A tryptophan on a short β-strand marks the center of this site on the Babesia Pinin/SDK/MemA protein domain-containing protein, with loops and helices gathered around it. The binder is an 84-residue miniprotein. All structures and binding outcomes described here are computational predictions, and none has been measured.

Target sequence: MEVDAETEKRPKLESAEEHVAGHKRILRTSILGHLQRAKDALAKEREKESVSVFSGSTMRAQTIKHMEKEQLVASKLADQERTKLEQLSHELRAQMAASEEQLRAVESELNVKCNELMVSVHVSTAKRAQKTSLTQHYEHMANFIATQAQPTIFWAPRNFNPELESLRGRTQQFISEKVAAIASTEYFKA

Starting binder sequence: GPEELASLFTEDNLRALGAALDDDAELAEIERQVRASGDDEITFAPIHRRYAKNPPYFVIPYPVTPEQFLGFLRELRRRYRASR

Predicted complex (target, then binder):
Amino acid sequence: MEVDAETEKRPKLESAEEHVAGHKRILRTSILGHLQRAKDALAKEREKESVSVFSGSTMRAQTIKHMEKEQLVASKLADQERTKLEQLSHELRAQMAASEEQLRAVESELNVKCNELMVSVHVSTAKRAQKTSLTQHYEHMANFIATQAQPTIFWAPRNFNPELESLRGRTQQFISEKVAAIASTEYFKA
Amino acid sequence: GPEELASLFTEDNLRALGAALDDDAELAEIERQVRASGDDEITFAPIHRRYAKNPPYFVIPYPVTPEQFLGFLRELRRRYRASR
Repeated sequence: MEVDAETEKRPKLESAEEHVAGHKRILRTSILGHLQRAKDALAKEREKESVSVFSGSTMRAQTIKHMEKEQLVASKLADQERTKLEQLSHELRAQMAASEEQLRAVESELNVKCNELMVSVHVSTAKRAQKTSLTQHYEHMANFIATQAQPTIFWAPRNFNPELESLRGRTQQFISEKVAAIASTEYFKA
Repeated sequence: GPEELASLFTEDNLRALGAALDDDAELAEIERQVRASGDDEITFAPIHRRYAKNPPYFVIPYPVTPEQFLGFLRELRRRYRASR
């Protein structure tokens, strides 16, 4: 389940590309719509001028010249819109690349921090297990008699008499101190 | 025997244990206590020199007789006295 969450975040790159593609389609449609309306307006004006002319050959020549000028204006407008689209596309690609770079940097930093945390948790878990193991070991040693000289040697007969049970009681006091030391800090060097 | 048991320790541990047992009164009291048990099986655990392995005490995995246990303690003392 956690892997699915990480995988879901990776499709964001594809979603960003899809978003940019959709934006381009909307811009292209708007530009084509403006060009089509301009062409329709020019065609309508030609039709009206052609019908109302008294001096046919002279008016026809003026109509043709007018149409050529309108075609040049439409072509210039189309070039300007193409240039604007190219500039916008370049800017959007630059923004997308910057966003992708930021995402990659965040992912890299997150991976480093996750690895650091995993190592820290592993070390903490190992130290906790070591503390538990040492505590259990010393609790087991409470069943023995400790020699007084240091370093001590623990020993036990199979069966205890009252004198030996009293000596085992002294061991339990020594063990209590060791268990308390283990509980309070790292008993062995880190 | 005592030689085999001694092989489980570092030279530093053997010296420290031997020095601790270089008190004739202490060894005599240990012997009195062991014999007061009236038992024929002794389990013992000497200190492990390093914490490279857990636990820090090494419980010998088989019981020994009182003579074997006390013989080991005397051997530790003998080695310490010979080495100083």

In the starting design, which is the initial baseline, the binder's first strand pairs with the target backbone at F154 and A156. Binder residues Q33, V34, I42, F44 and F69 surround the target's W155. On one side, the binder's acidic D39, D40 and E41 meet the target's R158. On the other, its P55, P56 and Y57 lie against the target helix bearing H137.

The first design changes A to N at position 20, in the binder's second helix, where the alanine rests on the target's A149. It underperforms the baseline in silico. The asparagine keeps that contact, but binder E26 loses its hydrogen bond to the backbone of target Q148. A larger, polar side chain may fit poorly here, with no new hydrogen bond to compensate.

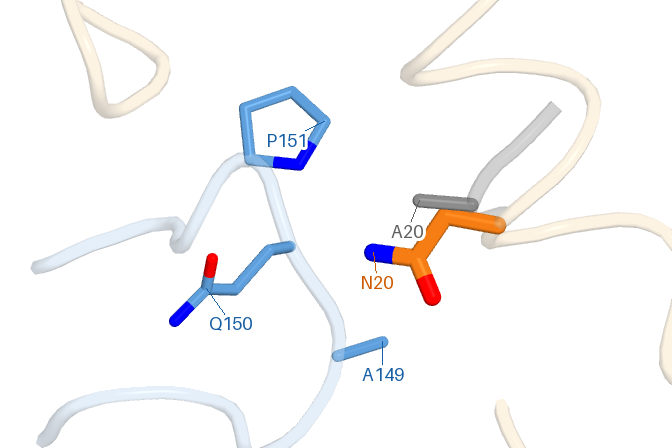
A to N at position 20, with the old side chain in gray, the new one in orange, and target residues A149, Q150 and P151 in blue. Dashes in these pictures mark polar contacts in a single prediction; the text goes by what most predictions agree on, which may be fewer bonds.

Next come A to W at position 16 and R to L at position 32. The binder's A16 touches the target's P151, and R32, in the third helix, forms a salt bridge with target E163. The pair is predicted to be severely damaging, and no reliable complex emerges. Crowding by the tryptophan or loss of the salt bridge could be responsible.

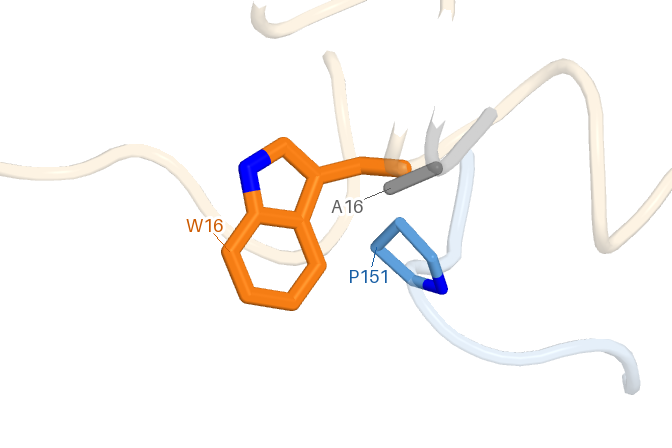
A to W at position 16 near target P151, with the variant superimposed on the earlier design's pose.

F to E at position 69 alters a residue of the binder's fourth helix that contacts target I153 and W155. This mutation is predicted to be strongly deleterious, leaving the binder without a dependable placement. A carboxylate is probably costly to bury against these nonpolar side chains, and it cannot replace the ring's packing.

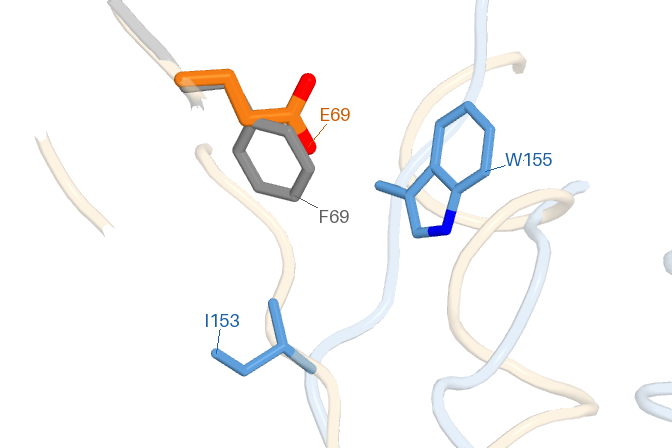
F to E at position 69 near target I153 and W155, with the variant superimposed on the earlier design's pose.

In the binder's first strand, I to W at position 42 replaces a side chain nestled against target W155 and P157. The design underperforms badly in silico and has no trustworthy pose. Both residues are hydrophobic, so shape is the likelier problem: an indole may be too large for this space.

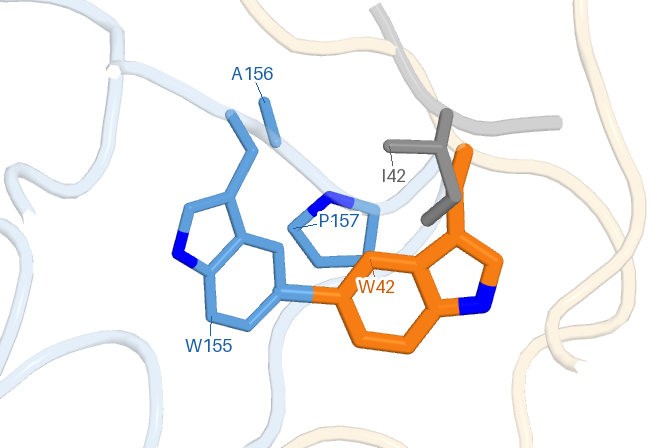
I to W at position 42, beside target W155, A156 and P157.

Another design combines F to I at position 69 with L to F at position 73. In the same binder helix, F69 covers target I153 and W155, while L73 only grazes I153. The combination is predicted to be very damaging, with no convincing docked arrangement. Moving the aromatic ring along the helix apparently fails to preserve the packing, although neither mutation can be blamed alone.

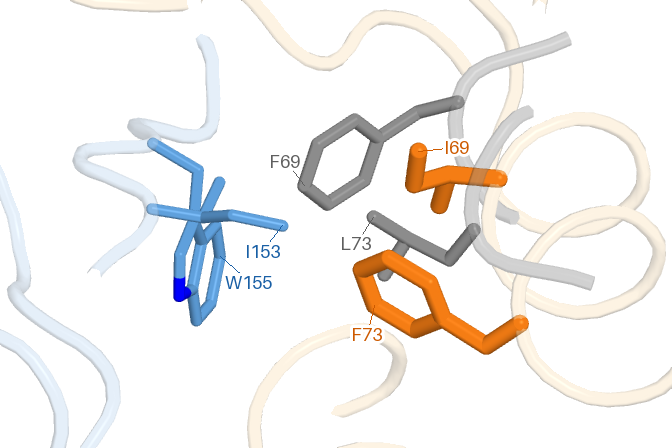
F to I at position 69 and L to F at position 73, with target I153 and W155.

Y to E at position 57, in the binder's second strand, removes a ring that lies against target Y138, T152 and F154. It is predicted to be deleterious. The glutamate merely brushes target H137, and farther off, binder D39 and E41 each lose a bond to target R158. The ring may help steady this baseline's pose.

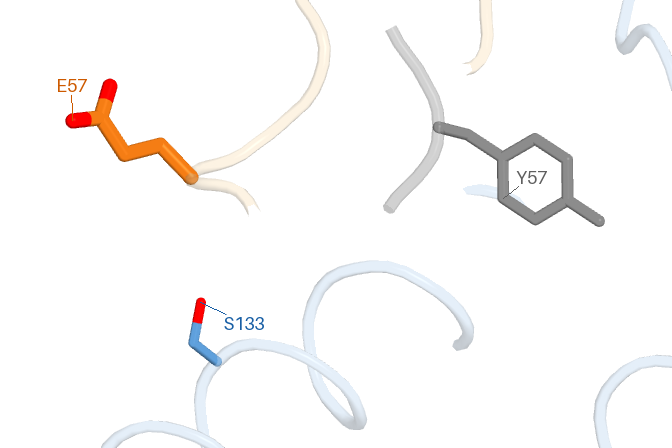
Y to E at position 57 near target S133, with the old binder superimposed on the new pose.

The next mutations are A to Q at position 45 and L to F at position 76. Binder A45 forms a backbone hydrogen bond with target F154, and L76, in the fourth helix, scarcely reaches target I153. The design falls far short of the baseline in silico, and its placement is uncertain. Both mutations add bulk near the paired strands, so either might disturb them.

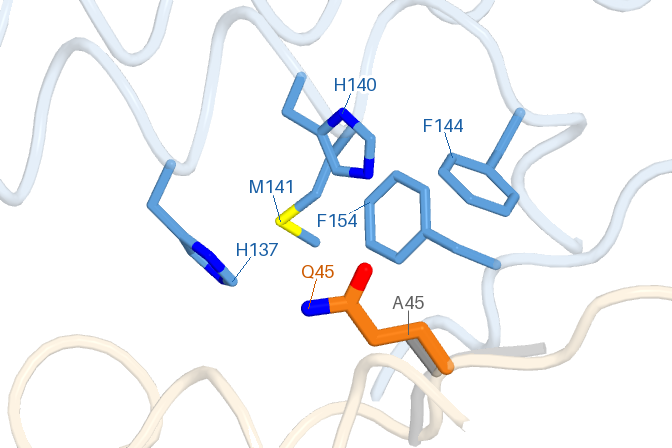
A to Q at position 45, among target H137, H140, M141, F144 and F154.

In a binder loop, Y to L at position 51 accompanies P to L at position 56. Y51 has no consistent target contact, whereas P56 sits against target L134, H137 and Y138. Together they are predicted to be damaging. L51 also finds no steady partner, and L56 retains only Y138. Proline's rigidity may help shape this loop, but its role is not tested separately.

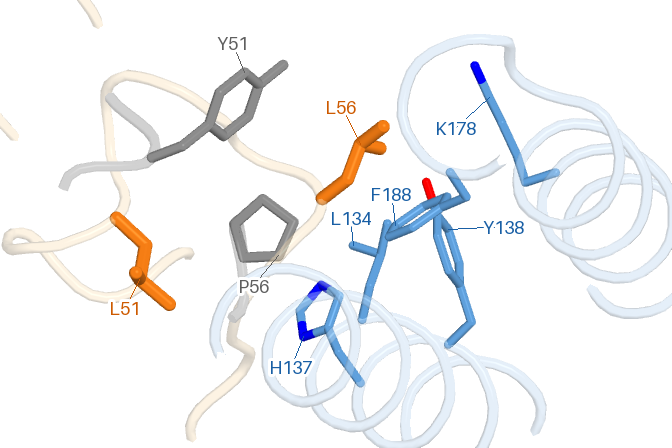
Y to L at position 51 and P to L at position 56, with target L134, H137, Y138, K178 and F188.

L to A at position 17 shortens a side chain in the binder's second helix that touches target P151 and I153. The mutation is predicted to be highly deleterious. Alanine reaches only P151, and the binder shifts, with its P55 and P56 slipping off target H137. The leucine likely fills a hydrophobic space that helps set the binder's orientation.

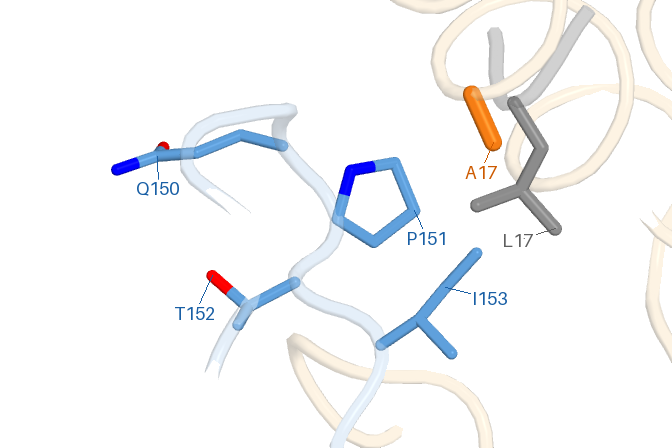
L to A at position 17, beside target Q150, P151, T152 and I153.

E to R at position 29 is paired with I to E at position 47. Binder E29, in the third helix, has no steady partner, and I47, in the first strand, lightly touches target P151 and T152. This design outperforms the baseline in silico and replaces it, so both mutations carry forward.

R29 now lies against target Q148 and hydrogen-bonds to it. E47 forms a salt bridge with target K178, hydrogen-bonds to Y138 and the T152 backbone, and extends the strand pairing to T152. Both side chains seem to meet polar groups that were going unused, though their separate contributions are unknown.

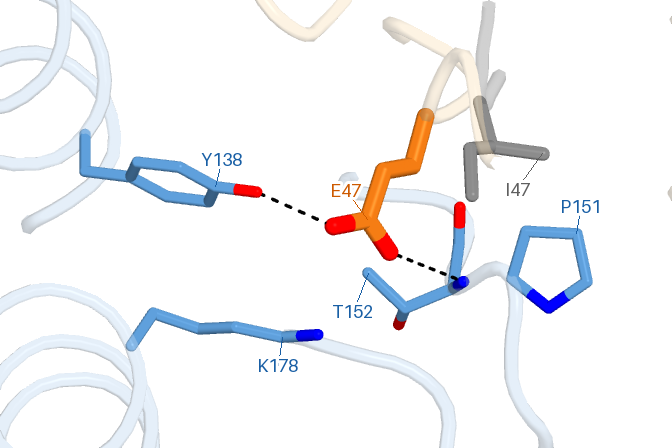
I to E at position 47, with target Y138, P151, T152 and K178.

D to S at position 39 affects a binder loop residue that contacts target P157 and R158 and hydrogen-bonds to the backbone of R158 and N159. It is predicted to be neutral, and the baseline keeps D39. Serine preserves the packing and the bond to N159, suggesting that a small polar side chain can suffice without the charge.

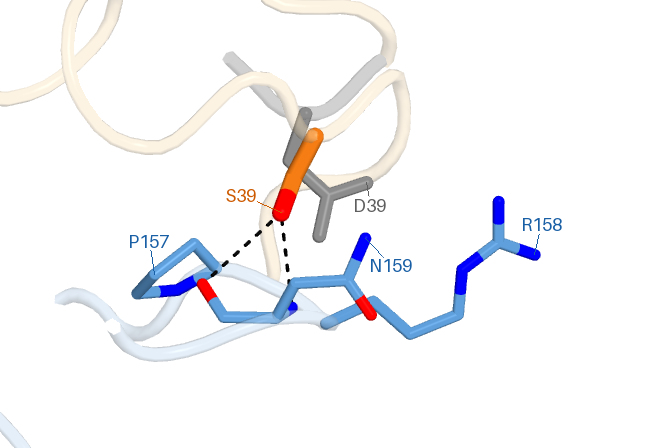
D to S at position 39, beside target P157, R158 and N159.

Y to E at position 57 returns on the current baseline, where the tyrosine contacts target H137 and M141 and hydrogen-bonds to the H137 backbone. Here the mutation is predicted to be tolerated, with no real gain, and Y57 stays. The glutamate has no lasting contact, while binder E47 gains one with target F154. The ring may matter less once E47 secures this region, which would explain why the same mutation fares differently on the two baselines.

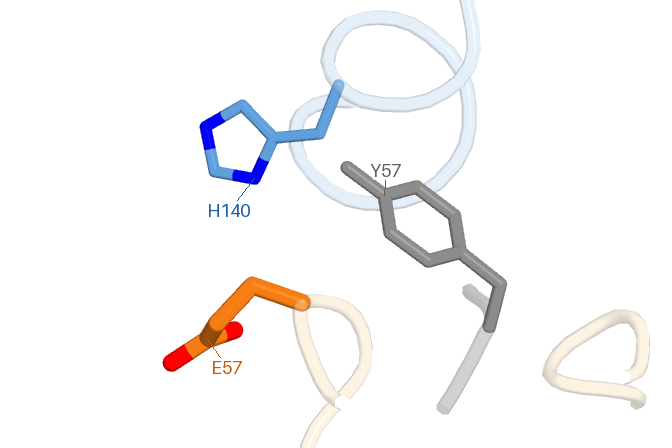
Y to E at position 57 near target H140, with the old binder superimposed on the new pose.

P to A at position 46 changes a residue in the binder's first strand that only skims target T152 and I153. The mutation is predicted to be beneficial and joins the baseline. Alanine makes equally little contact, but binder F44 now reaches target I153, and binder N54 hydrogen-bonds to target S133 and H137, while a few other contacts lapse. The effect is probably indirect: replacing proline restores a backbone NH and may let the strand relax.

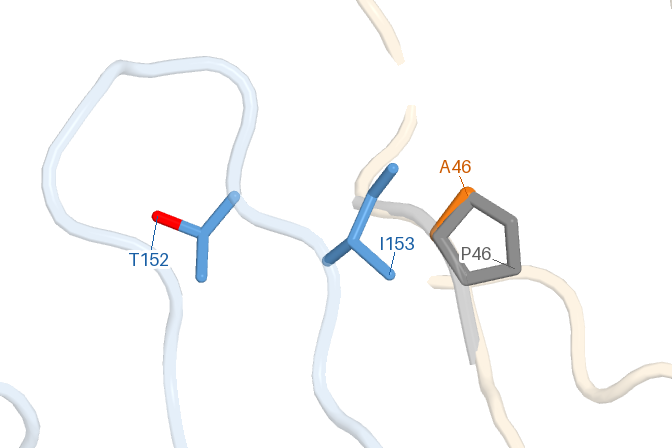
P to A at position 46, beside target T152 and I153.

D to V at position 39 comes with E to Y at position 47. In this baseline, binder D39 bonds to target R158 and N159, and E47 to target Y138, T152 and K178. The design underperforms in silico. V39 touches only P157 and Y47 only P151, so both polar networks are gone, including their salt bridges. Either loss could account for the result.

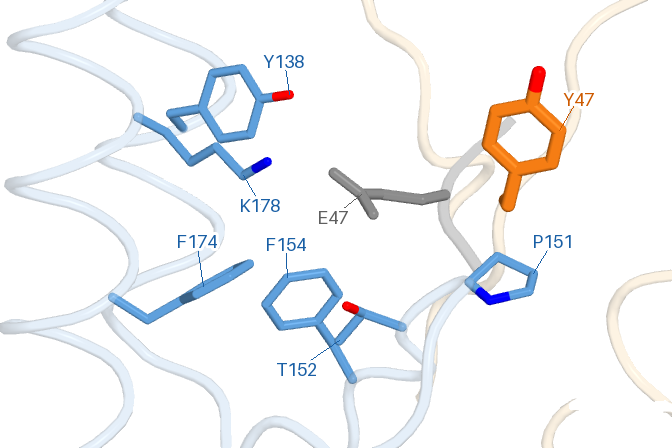
E to Y at position 47, with target Y138, P151, T152, F154, F174 and K178.

A to S at position 45 adds a hydroxyl where the binder backbone pairs with target F154. It is predicted to be deleterious. The backbone hydrogen bond survives, so the contacts offer no clear explanation. The nonpolar surroundings of target M141 and F154 may disfavor a polar group, as they might the earlier glutamine.

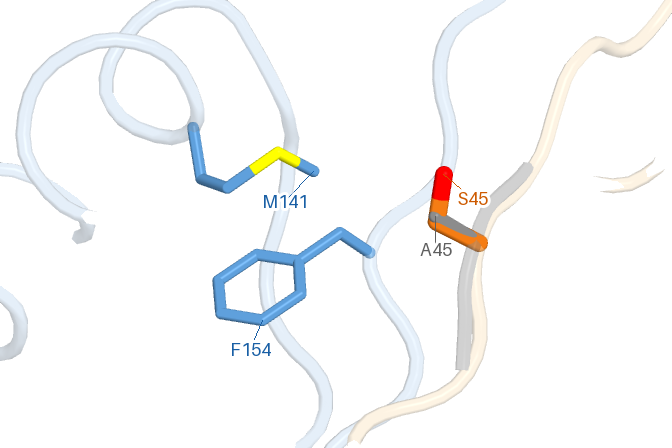
A to S at position 45, near target M141 and F154.

F to V at position 69 trims the binder side chain that lies on target I153 and W155. The design is predicted to be damaging to the interface. Valine holds no steady target contact, and binder F44 also loses touch with W155. Taken with the glutamate and isoleucine designs, this suggests that the position needs reach as well as hydrophobicity.

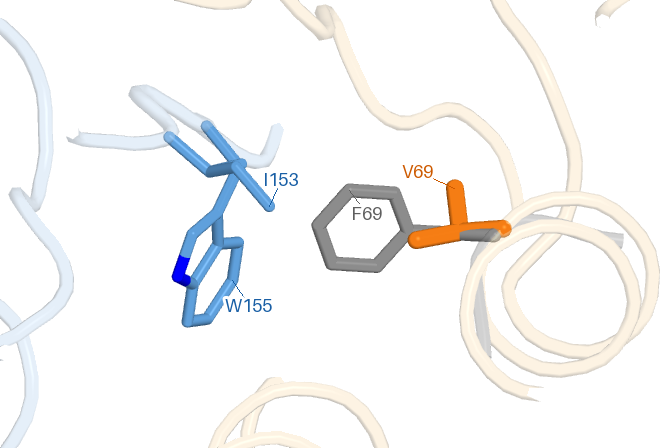
F to V at position 69, with target I153 and W155.

The best design overall carries E to R at position 29, P to A at position 46 and I to E at position 47. It outperforms the starting design in silico, and its interface is predicted with confidence.

Final binder sequence: GPEELASLFTEDNLRALGAALDDDAELARIERQVRASGDDEITFAAEHRRYAKNPPYFVIPYPVTPEQFLGFLRELRRRYRASR

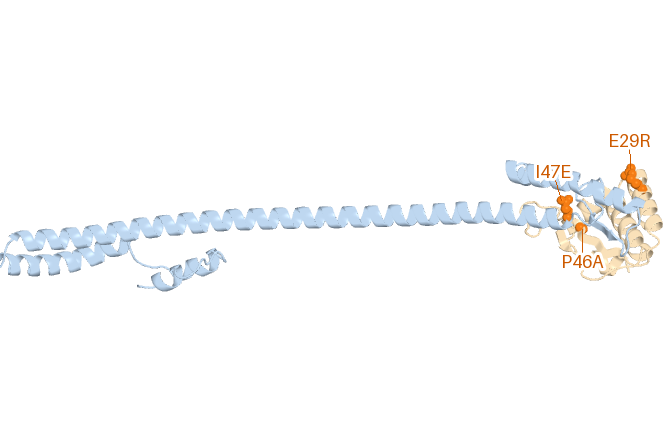
The whole final complex, with the target in pale blue, the binder in pale orange, and side chains that differ from the start as orange spheres.

The predictions favor a binder that pairs a strand with the target's T152 to A156 and fits hydrophobic side chains closely around P151, I153, W155 and P157. On the binder, that means leucine at 17, isoleucine at 42 and phenylalanine at 69, with small alanines at 20 and 45 and alanine over proline at 46. Around this core they favor polar partners: arginine at 29 for target Q148, together with glutamate at 47 for target Y138 and K178, and aspartate or serine at 39 for the loop at target R158. The tyrosine at 57 appears dispensable only once R29 and E47 are present. The models argue against shrinking 17 or 69, placing a charge at 69, enlarging 42, making 20 or 45 polar, or stripping the acidic groups from 39 and 47 together.